A nanobody against an ABM domain protein

A glutamine stands on one helix of our target, offering an amide for hydrogen bonds and a short carbon stem to lean against. The target is an ABM domain-containing protein from Actinomycetes, and the binder is a nanobody. Every structure and outcome we discuss is computed from a predicted interface, not measured.

Here is the target: MITEHALLTVLPGREAEFETAFGQARAIIAAMPGFRELTLSRSIEAPGTYLLLVGWDRLEDHTVGFRQSPEYQRWKALLHHFYDPFPDVTHFRRVY

Here is the starting nanobody: EVQLVESGGGLVQAGGSLRLSCVASGIGANLDLMAWYRQPPGNERDWVATIGIGWTGYADSVKGRFTVSRDNAKNTLYLQMNSLEPEDTATYYCWDILKDIWGQGTLVTVSS

Here is the predicted structure of the unmutated complex.
Amino acid sequence: MITEHALLTVLPGREAEFETAFGQARAIIAAMPGFRELTLSRSIEAPGTYLLLVGWDRLEDHTVGFRQSPEYQRWKALLHHFYDPFPDVTHFRRVY
Amino acid sequence: EVQLVESGGGLVQAGGSLRLSCVASGIGANLDLMAWYRQPPGNERDWVATIGIGWTGYADSVKGRFTVSRDNAKNTLYLQMNSLEPEDTATYYCWDILKDIWGQGTLVTVSS
């Protein structure tokens, strides 16, 4: 299983709106081939920052399957305008 | 089947205003998650604004000048465009995000 990881820095004052929009967007990514799980967590120390973790069967299910899909364009339209700066996305292979 | 029809485009002088409309029709039509895009001549479509339930988002280039809104009783999405500049010249499209349905577009031309 591959874990997609991003720290999302949300525009100050837009956090509640972001959480609402994210709730609306979850179904888009959850319907994708190879999707396993998703958590979104808000930082305690820096409340404008969120931790996004997405589980995928394979790296390509995220980097090619989702990223090149029509669903990704919908995901972007709902969520990307909330971020400043735009997040770095990294991937991890589960060990334990 | 849902259809979207934009209107309200036209020729306007720089500094002017226009209000675009997007009427949604058909079974299952709703305006819960909608966006405006624009396509300048010879270029790709650029995001302008998105409206969801309880929130809106704007491109930096239009923030403070454009306002997206909707009237659910009329199944109509609006884009109020103020302080128009020649760079705003484009074909404007509405988009139903969840259904992935686009309108046919309405042309806005801003003359200097």

Numbering is sequential along each chain, not an antibody scheme, and our glutamine is the target's Gln24. The binder's Trp55, in CDR2, hydrogen bonds to it while lying against target Glu17, Thr20, Ala21, Leu78, His81 and Phe82. CDR3 gathers around target Arg74. Each trial makes substitutions in the best binder so far, which we call the parent sequence.

We begin with tryptophan 55 to phenylalanine plus isoleucine 97 to valine, predicted to perform far worse than the parent sequence. Binder Ile97 rests on target Arg74 and Leu78, so both substitutions shrink contacting side chains. The variant has no reliable placement, and this trial cannot apportion the blame.

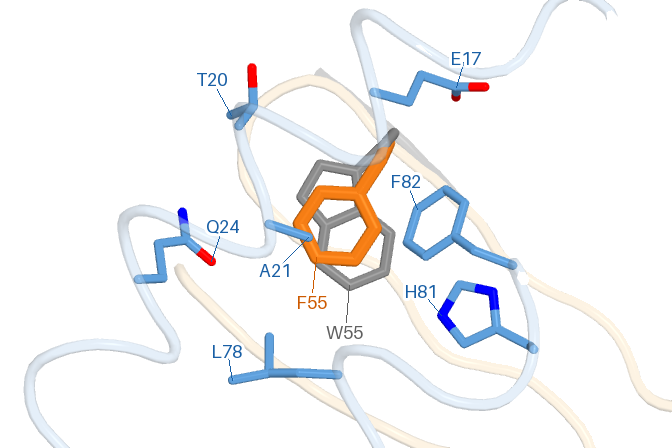
Tryptophan 55 to phenylalanine near target Gln24, His81 and Phe82, with the old side chain gray, the new one orange and target residues blue. The close-ups each come from a single predicted structure, whose polar contacts are dashed; the text counts only contacts that most of the models share.

Consider tryptophan 95 to glutamine with isoleucine 97 to leucine, both in CDR3. Predicted affinity rises. Trp95 lies against target Gln73 and Arg74, whereas Gln95 only grazes Arg74. Leu97 keeps the backbone hydrogen bond to Arg74 and the old packing, and adds target Ala77. Elsewhere, binder Trp47 reaches Ala77 and binder Asp100 meets Arg74. The loop may settle more comfortably, though either substitution could be responsible. Both carry forward.

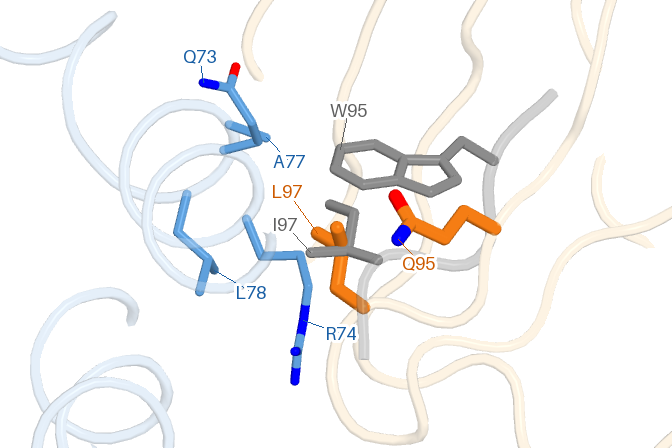
Tryptophan 95 to glutamine and isoleucine 97 to leucine, with target Gln73, Arg74, Ala77 and Leu78.

With leucine 33 to aspartate in place, the modelled binder falls far below its parent. Leu33, in CDR1, touches target Gln24 and Leu78; aspartate yields no convincing complex. Burying a charge against a leucine is probably costly.

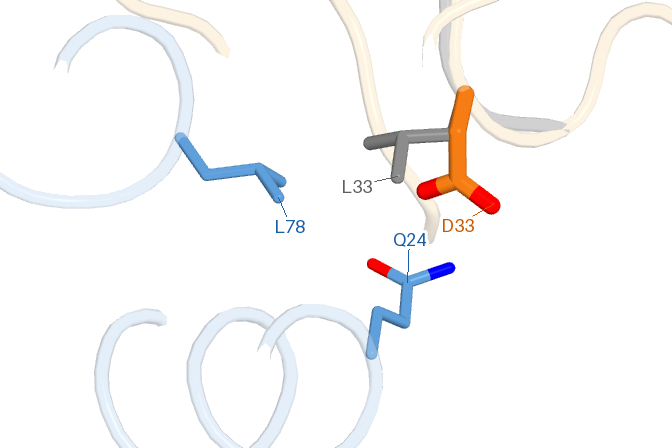
Leucine 33 to aspartate, overlaid on the parent pose beside target Gln24 and Leu78.

Next, threonine 50 to phenylalanine with threonine 56 to tryptophan is expected to weaken the complex greatly. In the parent's CDR2, Thr50 hydrogen bonds to the backbone of target Ala77, and the Thr56 backbone bonds to target Arg14. The variant cannot be placed confidently, perhaps because one or both rings crowd the interface.

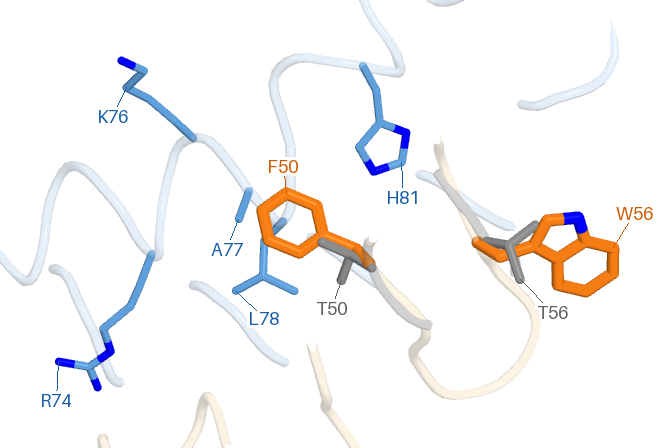
Threonine 50 to phenylalanine and threonine 56 to tryptophan, overlaid on the parent pose near target Ala77 and His81.

For threonine 50 to aspartate, we compute much weaker binding, with no dependable pose. If threonine donates its hydrogen bond to the carbonyl of target Ala77, a charged aspartate could not replace it.

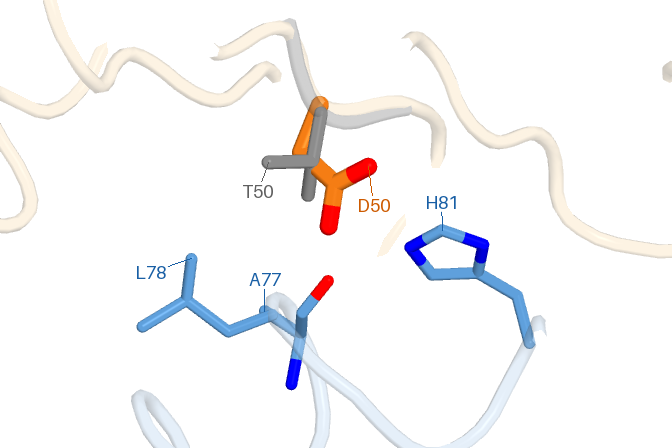
Threonine 50 to aspartate, overlaid on the parent pose near target Ala77, Leu78 and His81.

Tryptophan 55 to phenylalanine, now alone, comes out roughly neutral for predicted affinity. The smaller ring loses target His81 but keeps Glu17, Ala21, Leu78 and Phe82, which apparently suffices. This casts suspicion on the valine or the pairing in our first trial, although the parent has since changed. We keep Trp55.

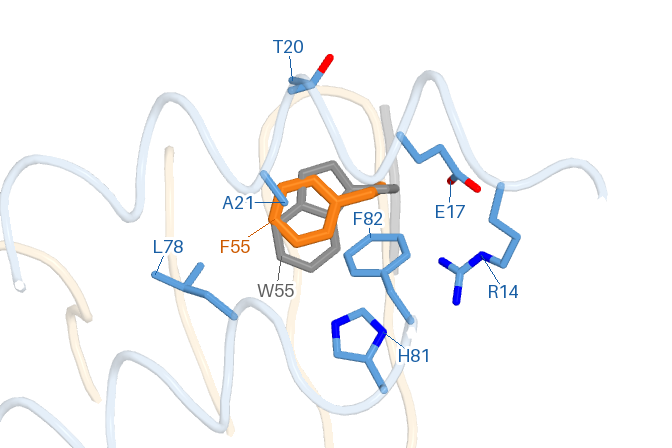
Tryptophan 55 to phenylalanine among target Glu17, Ala21, Leu78, His81 and Phe82.

The variant with tryptophan 55 to methionine and glutamine 95 to methionine is predicted to perform far worse than its parent, and finds no clear seat. Losing the flat ring against target Leu78 and Phe82 is a plausible cause, since binder Gln95 hardly meets the target, but neither substitution is isolated.

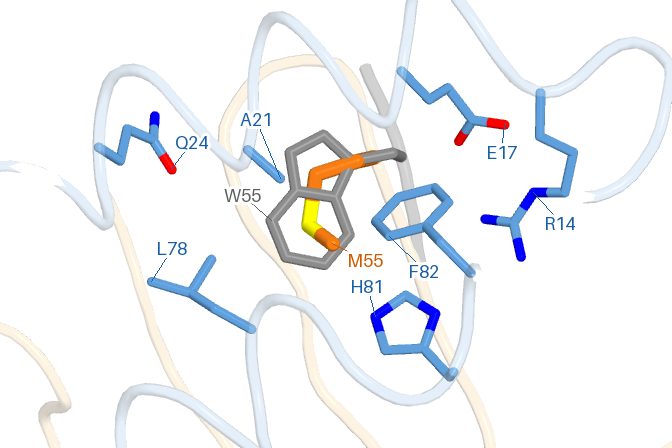
Tryptophan 55 to methionine among target Ala21, Leu78, His81 and Phe82.

Take threonine 50 to leucine. Predicted affinity drops sharply, and the pose becomes uncertain. Leucine adds bulk and removes the hydroxyl, presumably forfeiting the bond to target Ala77.

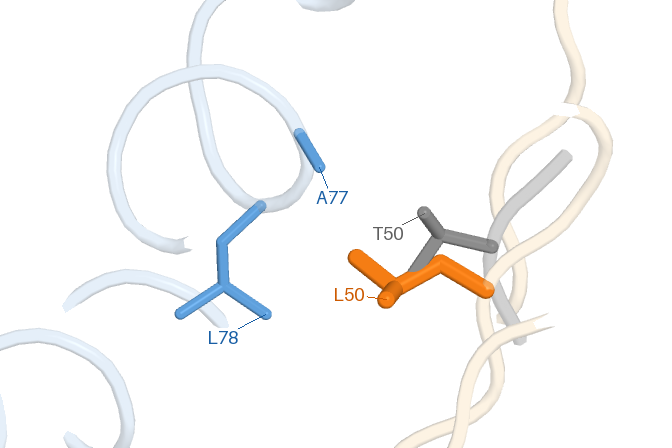
Threonine 50 to leucine beside target Ala77 and Leu78.

With leucine 33 to asparagine, the modelled binder badly underperforms its parent. No trustworthy arrangement replaces the packing on target Gln24 and Leu78. Asparagine is neutral, so charge alone cannot explain this position; lost hydrophobic contact fits both asparagine and aspartate.

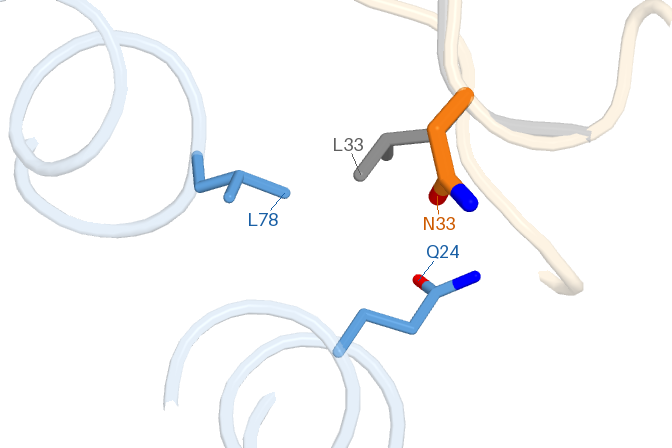
Leucine 33 to asparagine, overlaid on the parent pose beside target Gln24 and Leu78.

Threonine 50 to asparagine is expected to weaken the complex, though less severely than the earlier substitutions there. The amide keeps the bond to the backbone of target Ala77, supporting the idea that a donor matters. Binder Trp55 even regains contacts missing in this parent, touching target Thr20 and bonding to Gln24. The contacts therefore do not explain the loss; threonine's compact shape may simply fit better.

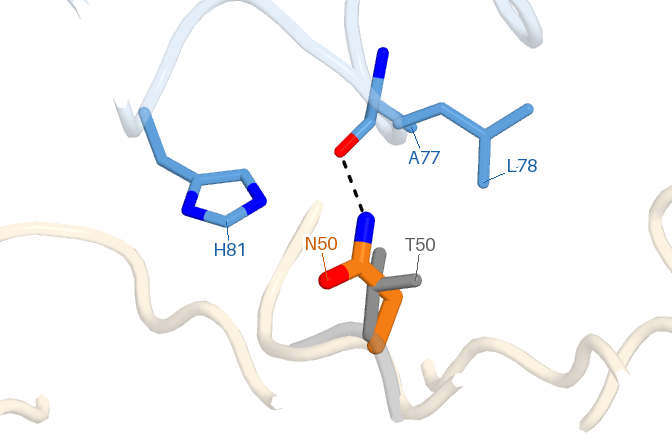
Threonine 50 to asparagine beside target Ala77, Leu78 and His81.

For leucine 33 to lysine with glycine 52 to glutamate, computed binding is far weaker, and no credible pose emerges. Binder Gly52 has no consistent target contact, while Leu33 again gives up its hydrophobic fit against target Leu78. Either new charge could contribute.

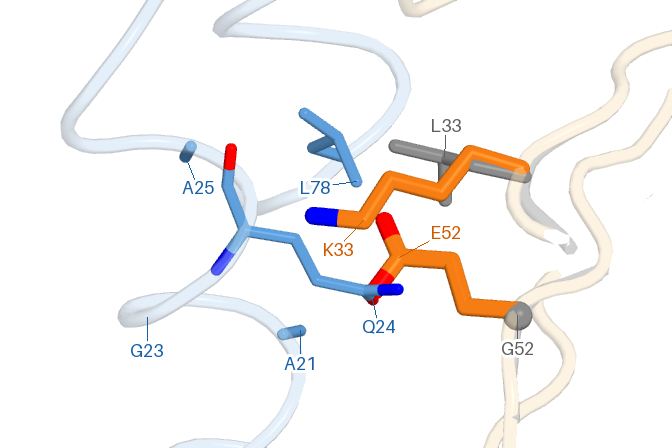
Leucine 33 to lysine and glycine 52 to glutamate, overlaid on the parent pose near target Ala21, Gln24 and Leu78.

Tryptophan 55 to tyrosine with glycine 57 to serine registers as a large loss of predicted affinity. Binder Gly57 only brushes target His81, and the variant's placement is unresolved. Tyrosine may push a hydroxyl into the largely nonpolar patch under Trp55, or serine may disturb the loop.

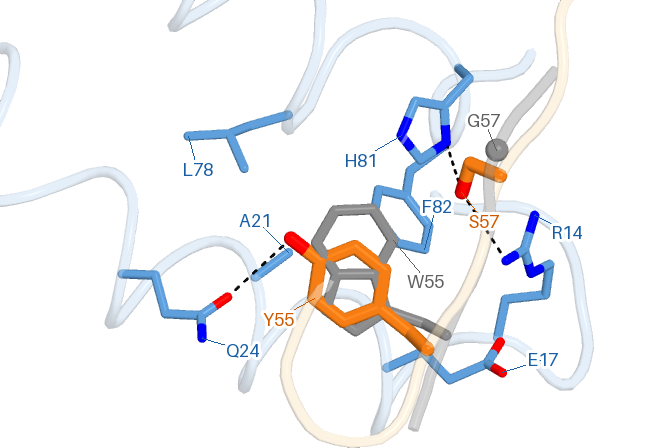
Tryptophan 55 to tyrosine and glycine 57 to serine, near target Glu17, His81 and Phe82.

The leucine 98 to tyrosine variant is predicted to perform better than its parent. This CDR3 position keeps its backbone bond to target Arg74, and now also packs against and hydrogen bonds to target Gln24. Binder Trp55 recovers its Thr20 contact and Gln24 bond too. A long ring with a polar tip seems well suited to reaching the glutamine, and Tyr98 joins the parent sequence.

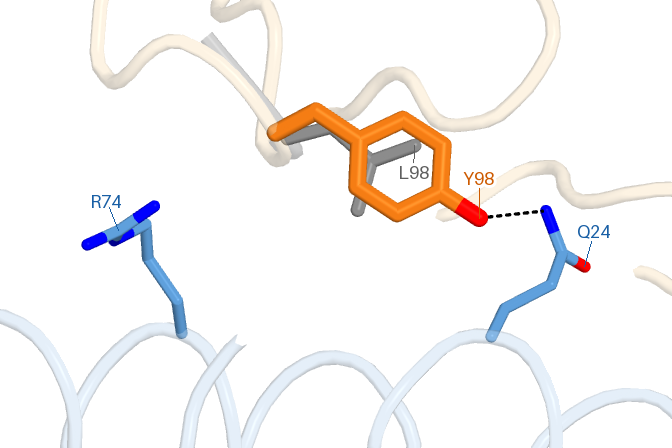
Leucine 98 to tyrosine with target Gln24 and Arg74.

Now consider isoleucine 53 to glutamate with glycine 57 to phenylalanine. Predicted affinity falls steeply, leaving no reliable pose. Binder Ile53 leans on target Gln24 and bonds to it through its backbone. Glutamate may spoil that packing, or phenylalanine may lack room beside target His81.

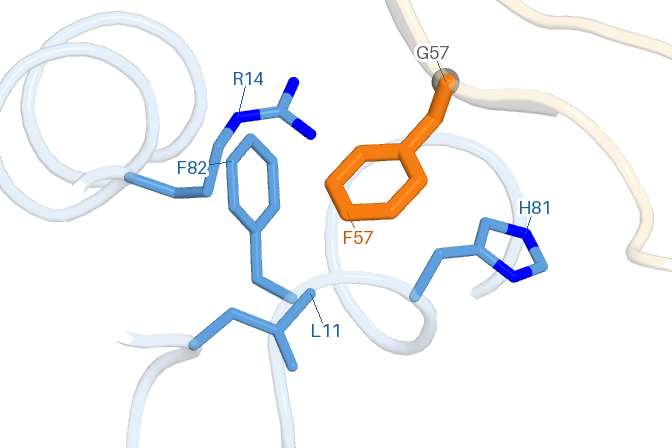
Glycine 57 to phenylalanine near target Leu11, Arg14, His81 and Phe82.

With isoleucine 53 to leucine and aspartate 100 to glycine, the binder is predicted to outbind its parent. Leu53 preserves the packing and backbone bond at target Gln24, while Gly100 largely withdraws from target Arg74. Binder Gln95 now rests on that arginine, and binder Leu97 loses target Leu78. These shifts offer no clear explanation, and neither substitution can take sole credit. Both carry forward.

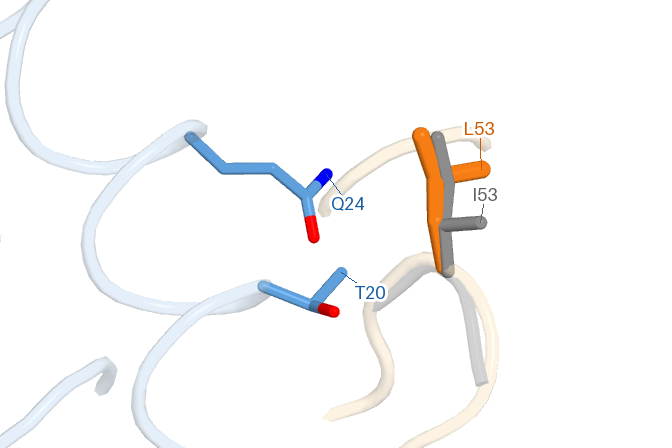
Isoleucine 53 to leucine beside target Thr20 and Gln24.

Tryptophan 55 to tyrosine with glycine 57 to asparagine is expected to weaken the complex severely. Trp55's broad packing and its bond to target Gln24 give way to an uncertain pose. Tyrosine again arrives together with the loss of Gly57, so we cannot separate their effects.

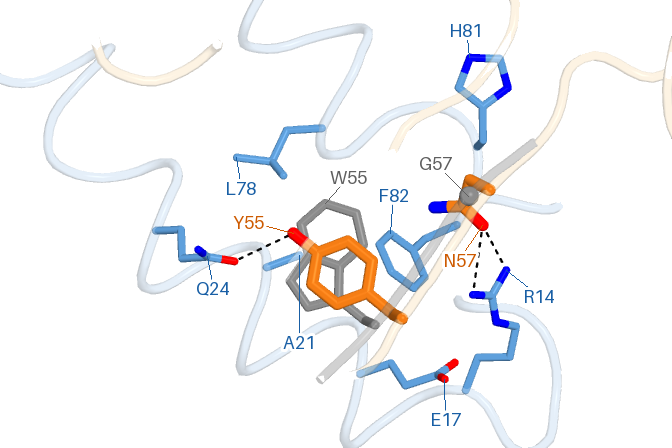
Tryptophan 55 to tyrosine and glycine 57 to asparagine, near target Gln24, His81 and Phe82.

For glycine 52 to proline with leucine 53 to phenylalanine, we compute far weaker binding and no settled placement. In the parent, Gly52 skims target Gln24 and Leu53 bonds to it. Proline could distort the backbone making that bond, or the ring could be too bulky.

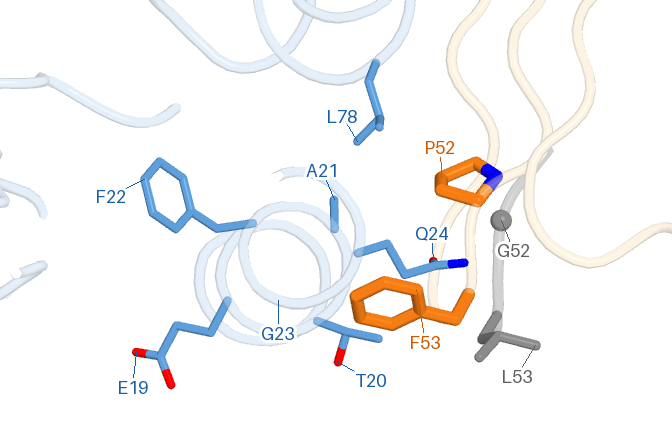
Glycine 52 to proline and leucine 53 to phenylalanine, overlaid on the parent pose near target Thr20, Ala21 and Gln24.

The best design therefore carries Leu53, Gln95, Leu97, Tyr98 and Gly100. Its interface is confidently modelled, and its predicted binding is far better than at the start.

Here is its sequence: EVQLVESGGGLVQAGGSLRLSCVASGIGANLDLMAWYRQPPGNERDWVATIGLGWTGYADSVKGRFTVSRDNAKNTLYLQMNSLEPEDTATYYCQDLYKGIWGQGTLVTVSS

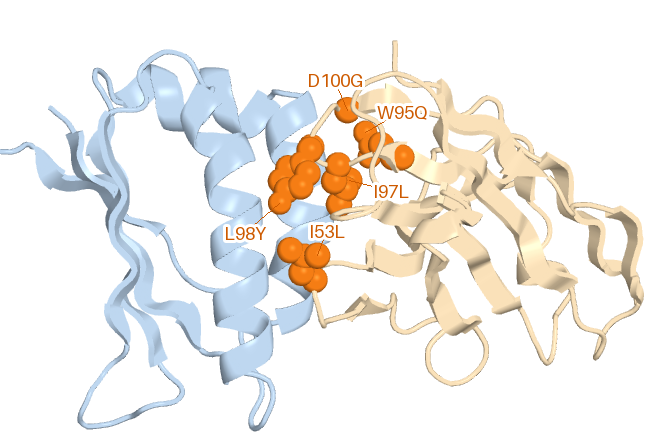
The final complex, with the target pale blue, the binder pale orange and the substituted side chains as orange spheres.

So what does this target want? The predictions favor surrounding its Gln24 with packing and hydrogen bonds, the bonds coming from binder Trp55, Tyr98 and the backbones of Asp32 and Leu53. They favor hydrophobic leucine at binder position 33 against target Leu78, and compact threonine at 50 bonding to the backbone of target Ala77. Binder position 55 suits an aromatic ring over target Ala21, Leu78 and Phe82, with phenylalanine matching tryptophan when tried alone. Against target Arg74, they favor binder Gln95 and Leu97, the latter bonding through its backbone, although that pair is only tested together.

The predictions argue against small polar side chains at binder position 33, and against charge or extra bulk at 50. They also suggest keeping the binder's Gly52 and Gly57 and avoiding methionine or tyrosine at 55, with the caution that this evidence comes entirely from paired substitutions.